The target is a bacterial protein with a cupin type-1 domain. Its site consists mostly of loops, with a few strand residues, and the binder is an antibody Fv.

Target: MSVPTRHESEVEALDLPGRRLQWLVNNGGIAAAHCSVCRILVAPGDKVSPAHSHPNGEEVIYIMSGSGRVLVAGEVAPVSAGSVVLFPKGAIHMLHNTSAVEMEVVCFFAPPTGLDNYVTHEGVDFPD

Starting design: VH: EVQLLESGGGLVQPGGSLRLSCAASGFKFGYYLMNWVRQAPGKGLEWVSSIDGNGASIYYADSVKGRFTISRDNSKNTLYLQMNSLRAEDTAVYYCAGAKAYFTFDVWGQGTTVTVSS VL: DIQMTQSPSSLSASVGDRVTITCRSSQRIGGDLNWYQQKPGKAPKLLIFVASNLQSGVPSRFRGSGSETDFTLTISGLQPEDSATYYCQQDDNYPFTFGGGTKVEIK

Predicted starting complex, target first:
Amino acid sequence: MSVPTRHESEVEALDLPGRRLQWLVNNGGIAAAHCSVCRILVAPGDKVSPAHSHPNGEEVIYIMSGSGRVLVAGEVAPVSAGSVVLFPKGAIHMLHNTSAVEMEVVCFFAPPTGLDNYVTHEGVDFPD
Amino acid sequence: EVQLLESGGGLVQPGGSLRLSCAASGFKFGYYLMNWVRQAPGKGLEWVSSIDGNGASIYYADSVKGRFTISRDNSKNTLYLQMNSLRAEDTAVYYCAGAKAYFTFDVWGQGTTVTVSS
Amino acid sequence: DIQMTQSPSSLSASVGDRVTITCRSSQRIGGDLNWYQQKPGKAPKLLIFVASNLQSGVPSRFRGSGSETDFTLTISGLQPEDSATYYCQQDDNYPFTFGGGTKVEIK
């Protein structure tokens, strides 16, 4: 069997509130049984909006470049290139690019997750 | 300190109604999936109902569907359970419980007792 | 509904003993299994979440293991304060369901 592979430049981006998203594994990407993977780009000052949770699984994000902060279950922490963050199953979370440069993030989900599995939490935001 | 405090329990006849309240303090209430869990005398734990942080996703055990209504008021940090058409089998201690991650009940109240007896 | 079968229903053991409680689900639930401790007249307390993760403040003598359908709570070096009823609970799907409980008594 040939190696399942696809370069991110071959993947059509979705414009979502606060980010552009590319599904790399599942959801139109490479088929896999146990995970989903997406790449997101977050413009300076943008938040991945609205705050949301994943009731079906957990998400791990890895910050490829840029810096900012995350809100997870009511707590805020800073992030930068090389940071990893766990978004536990069912935890309300939000990512904010607080820098002057674009933030690139790779997001891993287990089990497989798509946009129709998101629960949005309008009115939840970072404390100012 | 983190606290959940239930109130509103009591003695009621079959077919009656009660409204339970659960006051939360010491944590960010709106980030929690809130739950009612009950325990009949000498029995195990039974999940009754859940309501997510924004109040949009609500779930009930089959044994209480149509009779019980869960709600929350995040401005008052309070969870409610309206119980109608009560039956003898609803007799239990009712616990308020919260989950912020993994649907694990990491915060519990001390319970309020509901007795349904003719 | 996912049924949770817990065994034994009760046990009696001495201080210092190793105690094992099992929980079996009627269908595969991955690692979506929690353990709670309940002392008489008190609310339950979370011990273990996601099968094997120890809750903050819980003594390291408690250990959870297993996946999918077969789960175990082990207490290594039983202490007098561990006298309680232990419940497993799945949160893979609604309705969330509990095992029947295991009462642990000190001889």

None of these antibodies has been made or tested; their structures and outcomes are all computed. Numbering is sequential along each chain. Antibody residues are marked heavy or light, and unmarked residues belong to the target.

## Mutant 1

Q: Heavy Phe103 rests against Pro55, Lys89 and Gly90, while light Asp91 holds Lys89 by a salt bridge and a backbone hydrogen bond. What happens with tyrosine in place of heavy Phe103 and proline in place of light Asp91?

A: The mutant ranks better, and both substitutions are kept. Tyrosine retains the packing and hydrogen-bonds to the Pro55 backbone. Proline only grazes Lys89, but light Asp92 takes over the salt bridge, probably offsetting that loss.

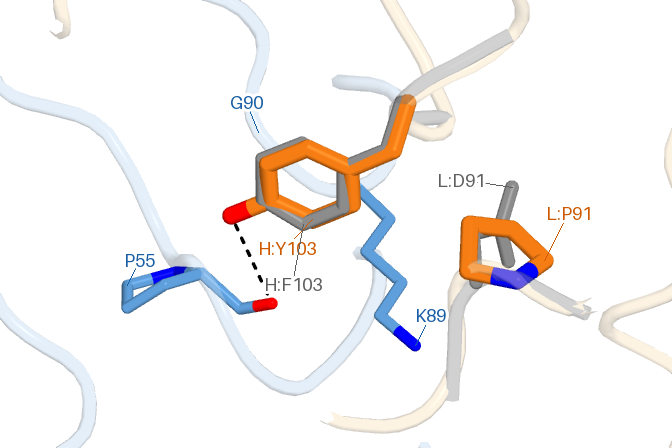
Tyrosine in place of heavy Phe103 and proline in place of light Asp91 beside Pro55, Lys89 and Gly90, with old side chains gray, new ones orange and target residues blue. Dashes in these pictures mark polar contacts in a single prediction; a bond that most other predictions lack is treated as absent in the text.

## Mutant 2

Q: Heavy Tyr31 covers a patch formed by Leu71, Ala73, Gly74, Ile92 and Val124; heavy Tyr103 meets Pro55, Lys89 and Gly90. What about glutamine in place of the first and isoleucine in place of the second?

A: Predicted affinity is far lower. The complex cannot be modelled reliably, perhaps because two broad aromatic surfaces disappear together.

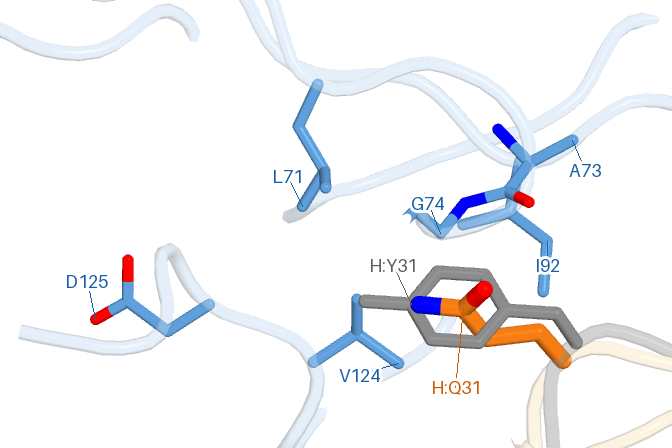
Glutamine in place of heavy Tyr31, overlaid on the earlier pose near Leu71, Ile92 and Val124.

## Mutant 3

Q: Heavy Lys28 lies against Gly74 and hydrogen-bonds to its backbone; light Asn53 has no lasting target contact. How do leucine in place of heavy Lys28 and arginine in place of light Asn53 fare?

A: The pair is inferior by the score. Leucine merely brushes Gly74 and arginine finds no steady partner, so the lost hydrogen bond is the likelier cause.

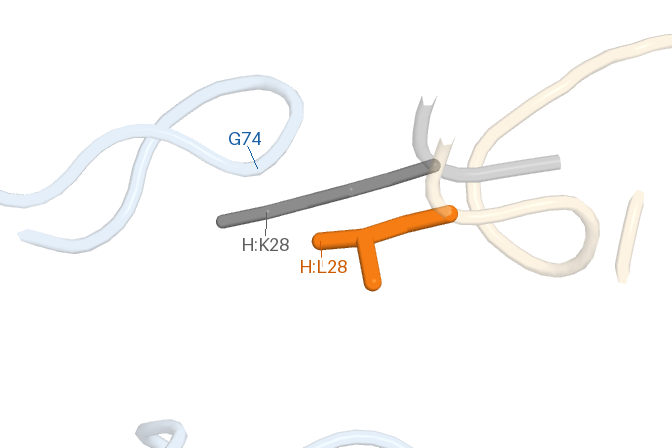
Leucine in place of heavy Lys28, beside Gly74.

## Mutant 4

Q: Heavy Asp52 scarcely reaches Val119 and His121. What does glutamate in its place do?

A: It is predicted to be beneficial and is carried forward. The longer side chain packs against Val119, and heavy Asn54 gains a backbone hydrogen bond to His121. These gains apparently outweigh losing the bond between heavy Tyr103 and Pro55.

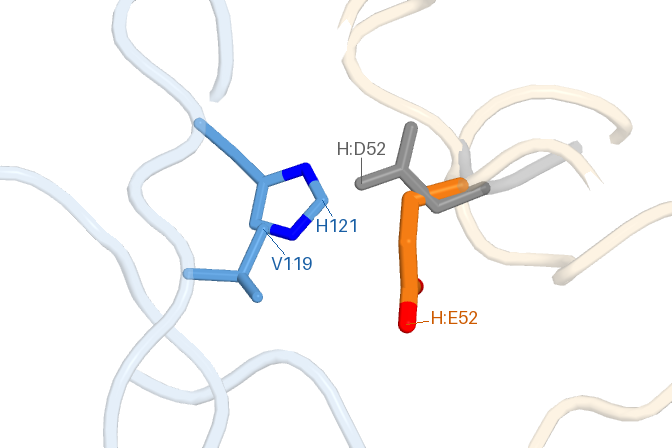
Glutamate in place of heavy Asp52, with Val119 and His121.

## Mutant 5

Q: Heavy Tyr31 occupies the Leu71 patch, and light Asp32 forms a salt bridge with Lys89. What follows from phenylalanine in place of each?

A: Predicted affinity is higher, making this the best design so far. Heavy Phe31 keeps the same neighbors, light Phe32 lies against Lys89, and light Asp92 adds a backbone hydrogen bond to that lysine. The nonpolar patch may prefer a ring without a hydroxyl, or lysine's hydrocarbon stem may suit an aromatic partner; the contributions cannot be separated.

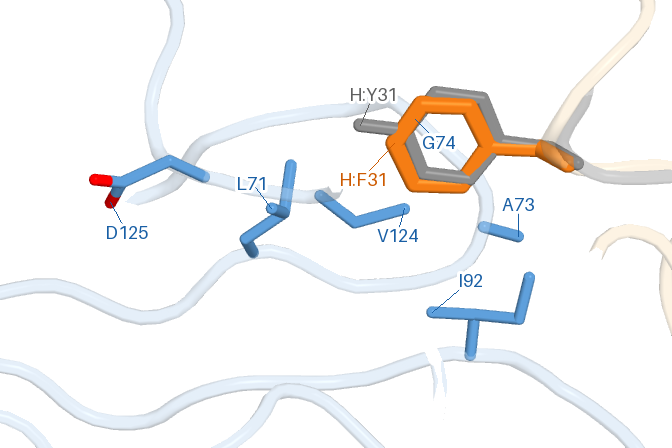
Phenylalanine in place of heavy Tyr31, among Leu71, Ala73, Gly74, Ile92 and Val124.

## Mutant 6

Q: Heavy Ser57 grazes Val119. Heavy Tyr102 packs against Glu58, Pro88 and Lys89, hydrogen-bonding to Glu58 and, backbone to backbone, to Lys89. What about arginine in place of heavy Ser57 and leucine in place of heavy Tyr102?

A: This mutant ranks far worse, and its placement is uncertain. Leucine lacks both the ring and the hydroxyl that suits Glu58, a plausible cause, although the bulky arginine may contribute.

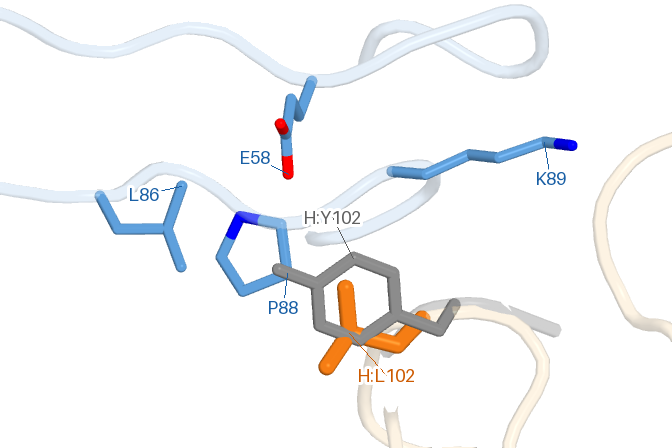
Leucine in place of heavy Tyr102, with Glu58, Leu86, Pro88 and Lys89.

## Mutant 7

Q: Heavy Gly30 brushes Ile92, and heavy Phe31 covers the Leu71 patch. What results from leucine in place of the glycine and histidine in place of the phenylalanine?

A: Together they are predicted to be deleterious. Leucine reaches Val124, heavy Glu52 meets His121, and histidine hydrogen-bonds to the Gly74 backbone but loses Ile92. Setting a polar ring on a nonpolar surface may cost more than the added contacts return.

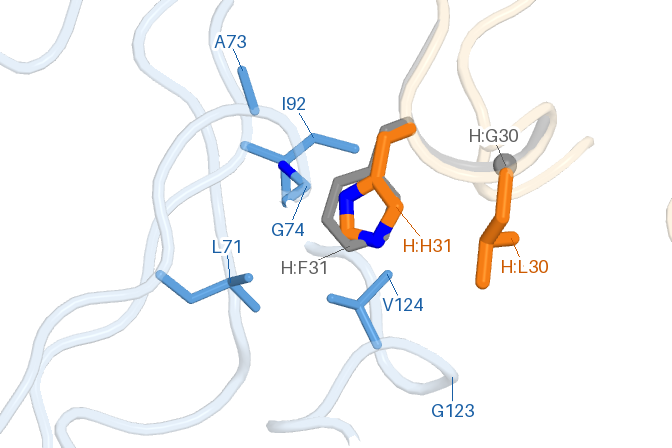
Histidine in place of heavy Phe31 and leucine in place of heavy Gly30, near Gly74, Ile92 and Val124.

## Mutant 8

Q: Heavy Phe31 sits on the Leu71 patch and light Phe32 on Lys89. How does the design respond to serine in place of the former and tryptophan in place of the latter?

A: It is far inferior by the score, with no dependable bound arrangement. Serine is probably too small and polar for the patch; tryptophan's own effect is unknown.

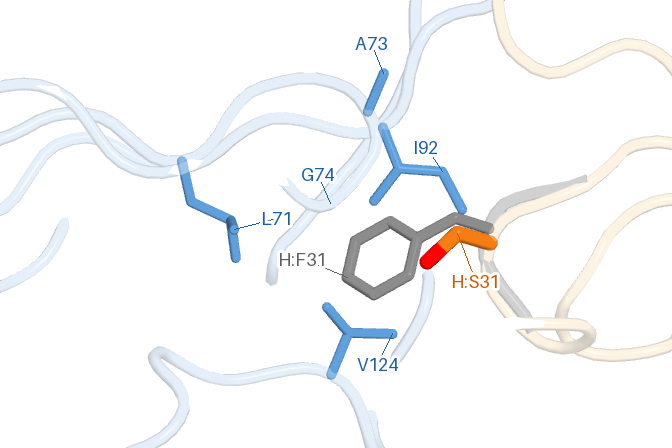
Serine in place of heavy Phe31, overlaid on the earlier pose near Leu71, Ile92 and Val124.

## Mutant 9

Q: What happens with tryptophan in place of heavy Phe31, on the Leu71 patch, and phenylalanine in place of heavy Tyr103, against Pro55, Lys89 and Gly90?

A: Predicted affinity is much lower. Both rings keep their neighbors, but heavy Lys28 loses its packing and hydrogen bond with Gly74. The larger tryptophan may displace that antibody loop, though the missing tyrosine hydroxyl could also matter.

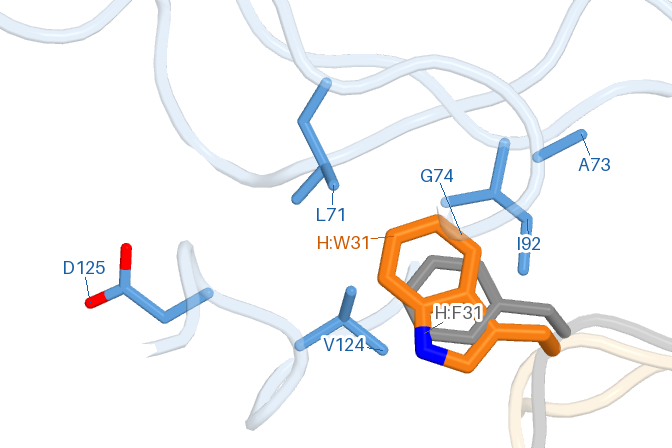
Tryptophan in place of heavy Phe31, with Leu71, Gly74, Ile92 and Val124.

## Mutant 10

Q: Heavy Phe31 spans Leu71, Ala73, Gly74, Ile92 and Val124. What does leucine in its place do?

A: It ranks far worse. Leucine retains only Ile92 and Val124, and heavy Lys28 stops packing against Gly74. Hydrophobicity alone seems insufficient without a flat ring's reach.

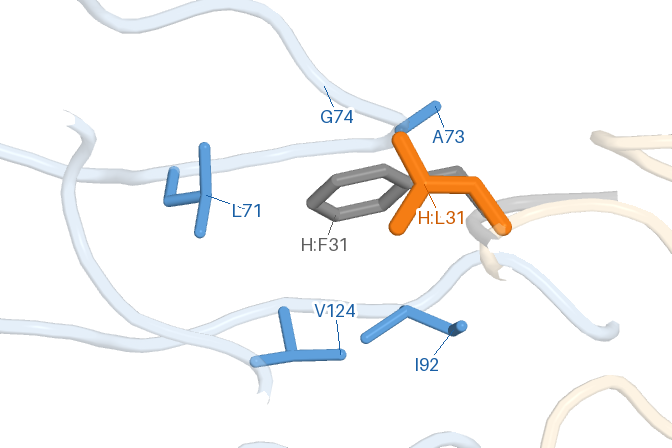
Leucine in place of heavy Phe31, with Leu71, Ala73, Gly74, Ile92 and Val124.

## Mutant 11

Q: Heavy Phe31 covers the Leu71 patch, while heavy Tyr102 engages Glu58, Pro88 and Lys89. How do tyrosine in place of the first and serine in place of the second fare?

A: The combination is predicted to be strongly deleterious. Serine keeps only the backbone bond to Lys89, tyrosine misses Leu71, and heavy Lys28 no longer rests on Gly74. Because earlier designs accommodate heavy Tyr31, serine is the stronger suspect.

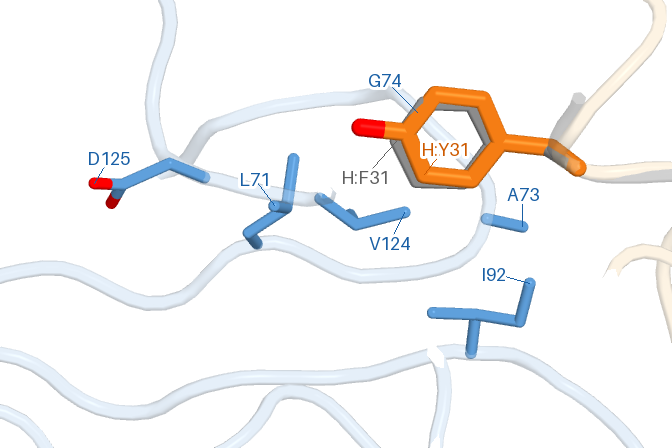
Tyrosine in place of heavy Phe31, near Leu71, Gly74, Ile92 and Val124.

## Mutant 12

Q: Heavy Gly53 just reaches His121; heavy Tyr103 lies along Pro55, Lys89 and Gly90. What about glutamate in place of the glycine and histidine in place of the tyrosine?

A: By the score, this is far inferior to the best design so far. No reliable complex emerges, so crowding by glutamate and poorer packing by histidine both remain possible.

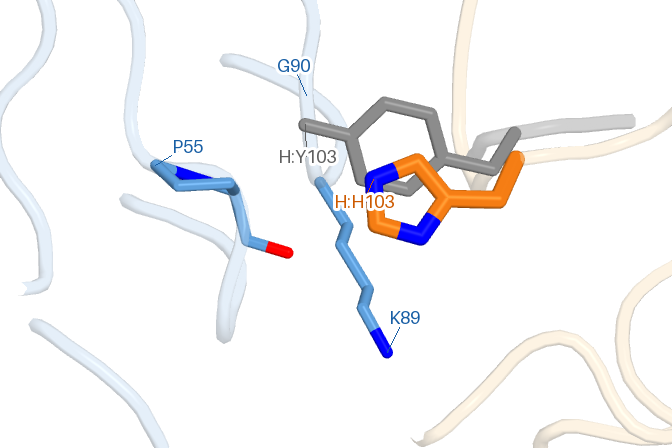
Histidine in place of heavy Tyr103, beside Pro55, Lys89 and Gly90.

## Mutant 13

Q: What is the effect of asparagine in place of heavy Phe31, the ring on the Leu71 patch?

A: This substitution alone leaves predicted affinity far lower and the antibody's position unresolved. A short, polar amide presumably cannot replace the ring's nonpolar packing.

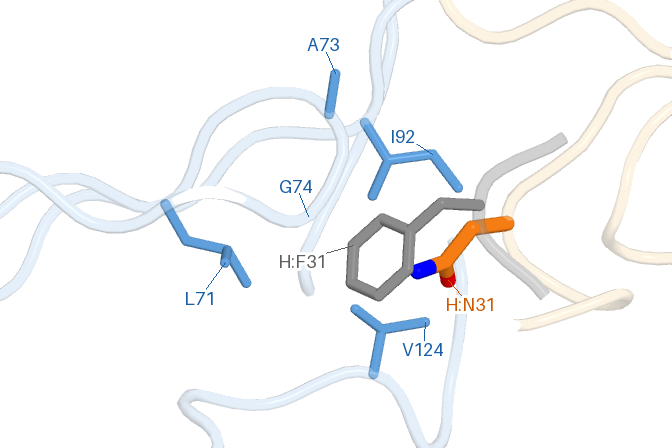
Asparagine in place of heavy Phe31, near Leu71, Ile92 and Val124.

## Mutant 14

Q: Heavy Gly53 and light Pro91 make glancing contact with His121 and Lys89, respectively. What follows from glutamine in place of the glycine and tyrosine in place of the proline?

A: The mutant ranks much worse and yields no trustworthy structure. The sparse original contacts do not explain this; added bulk or altered loop shape might.

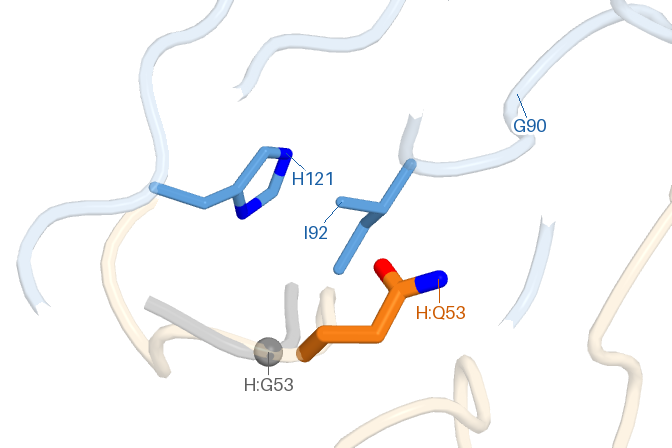
Glutamine in place of heavy Gly53, with Gly90, Ile92 and His121.

## Mutant 15

Q: Heavy Ser57 lightly touches Val119. What does glycine in its place do?

A: Predicted affinity is lower. Glycine makes no lasting target contact, and with so little contact lost, extra loop flexibility may be responsible.

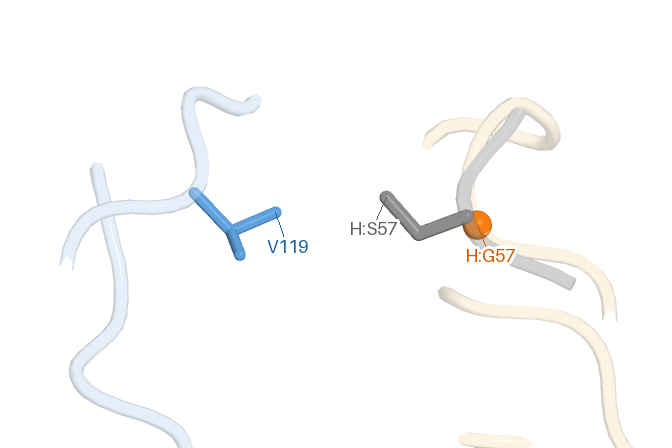
Glycine in place of heavy Ser57, near Val119.

## The resulting design

Mutant 5 is the best overall and ranks far better than the start. Its heavy chain carries phenylalanine in place of Tyr31, glutamate in place of Asp52 and tyrosine in place of Phe103. Its light chain carries phenylalanine in place of Asp32 and proline in place of Asp91.

Final design: VH: EVQLLESGGGLVQPGGSLRLSCAASGFKFGFYLMNWVRQAPGKGLEWVSSIEGNGASIYYADSVKGRFTISRDNSKNTLYLQMNSLRAEDTAVYYCAGAKAYYTFDVWGQGTTVTVSS VL: DIQMTQSPSSLSASVGDRVTITCRSSQRIGGFLNWYQQKPGKAPKLLIFVASNLQSGVPSRFRGSGSETDFTLTISGLQPEDSATYYCQQPDNYPFTFGGGTKVEIK

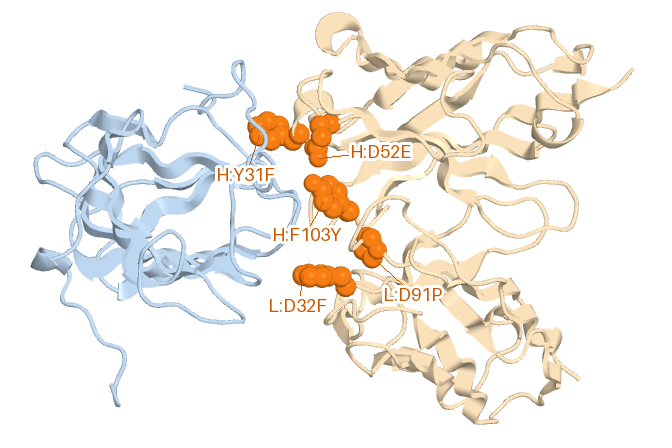
The final complex, with the target pale blue, the antibody pale orange and side chains that differ from the start as orange spheres.

The predictions favor phenylalanine at heavy 31 on the nonpolar Leu71 patch, with heavy Lys28 bonding to the Gly74 backbone. They favor heavy Tyr102, whose ring and hydroxyl engage Glu58, and heavy Tyr103 against Pro55. Lys89 is surrounded by these rings and light Phe32, while light Asp92 pairs with its charge. Along Val119 to His121, the preferred arrangement has glutamate at heavy 52 and hydrogen bonds from heavy Asn54.

The predictions argue against leucine or asparagine at heavy 31 and glycine at heavy 57. Less certainly, since the evidence comes from paired substitutions, they also discourage tryptophan or other polar replacements at heavy 31, removing heavy Lys28 or either tyrosine at heavy 102 and 103, and adding a long side chain at heavy Gly53.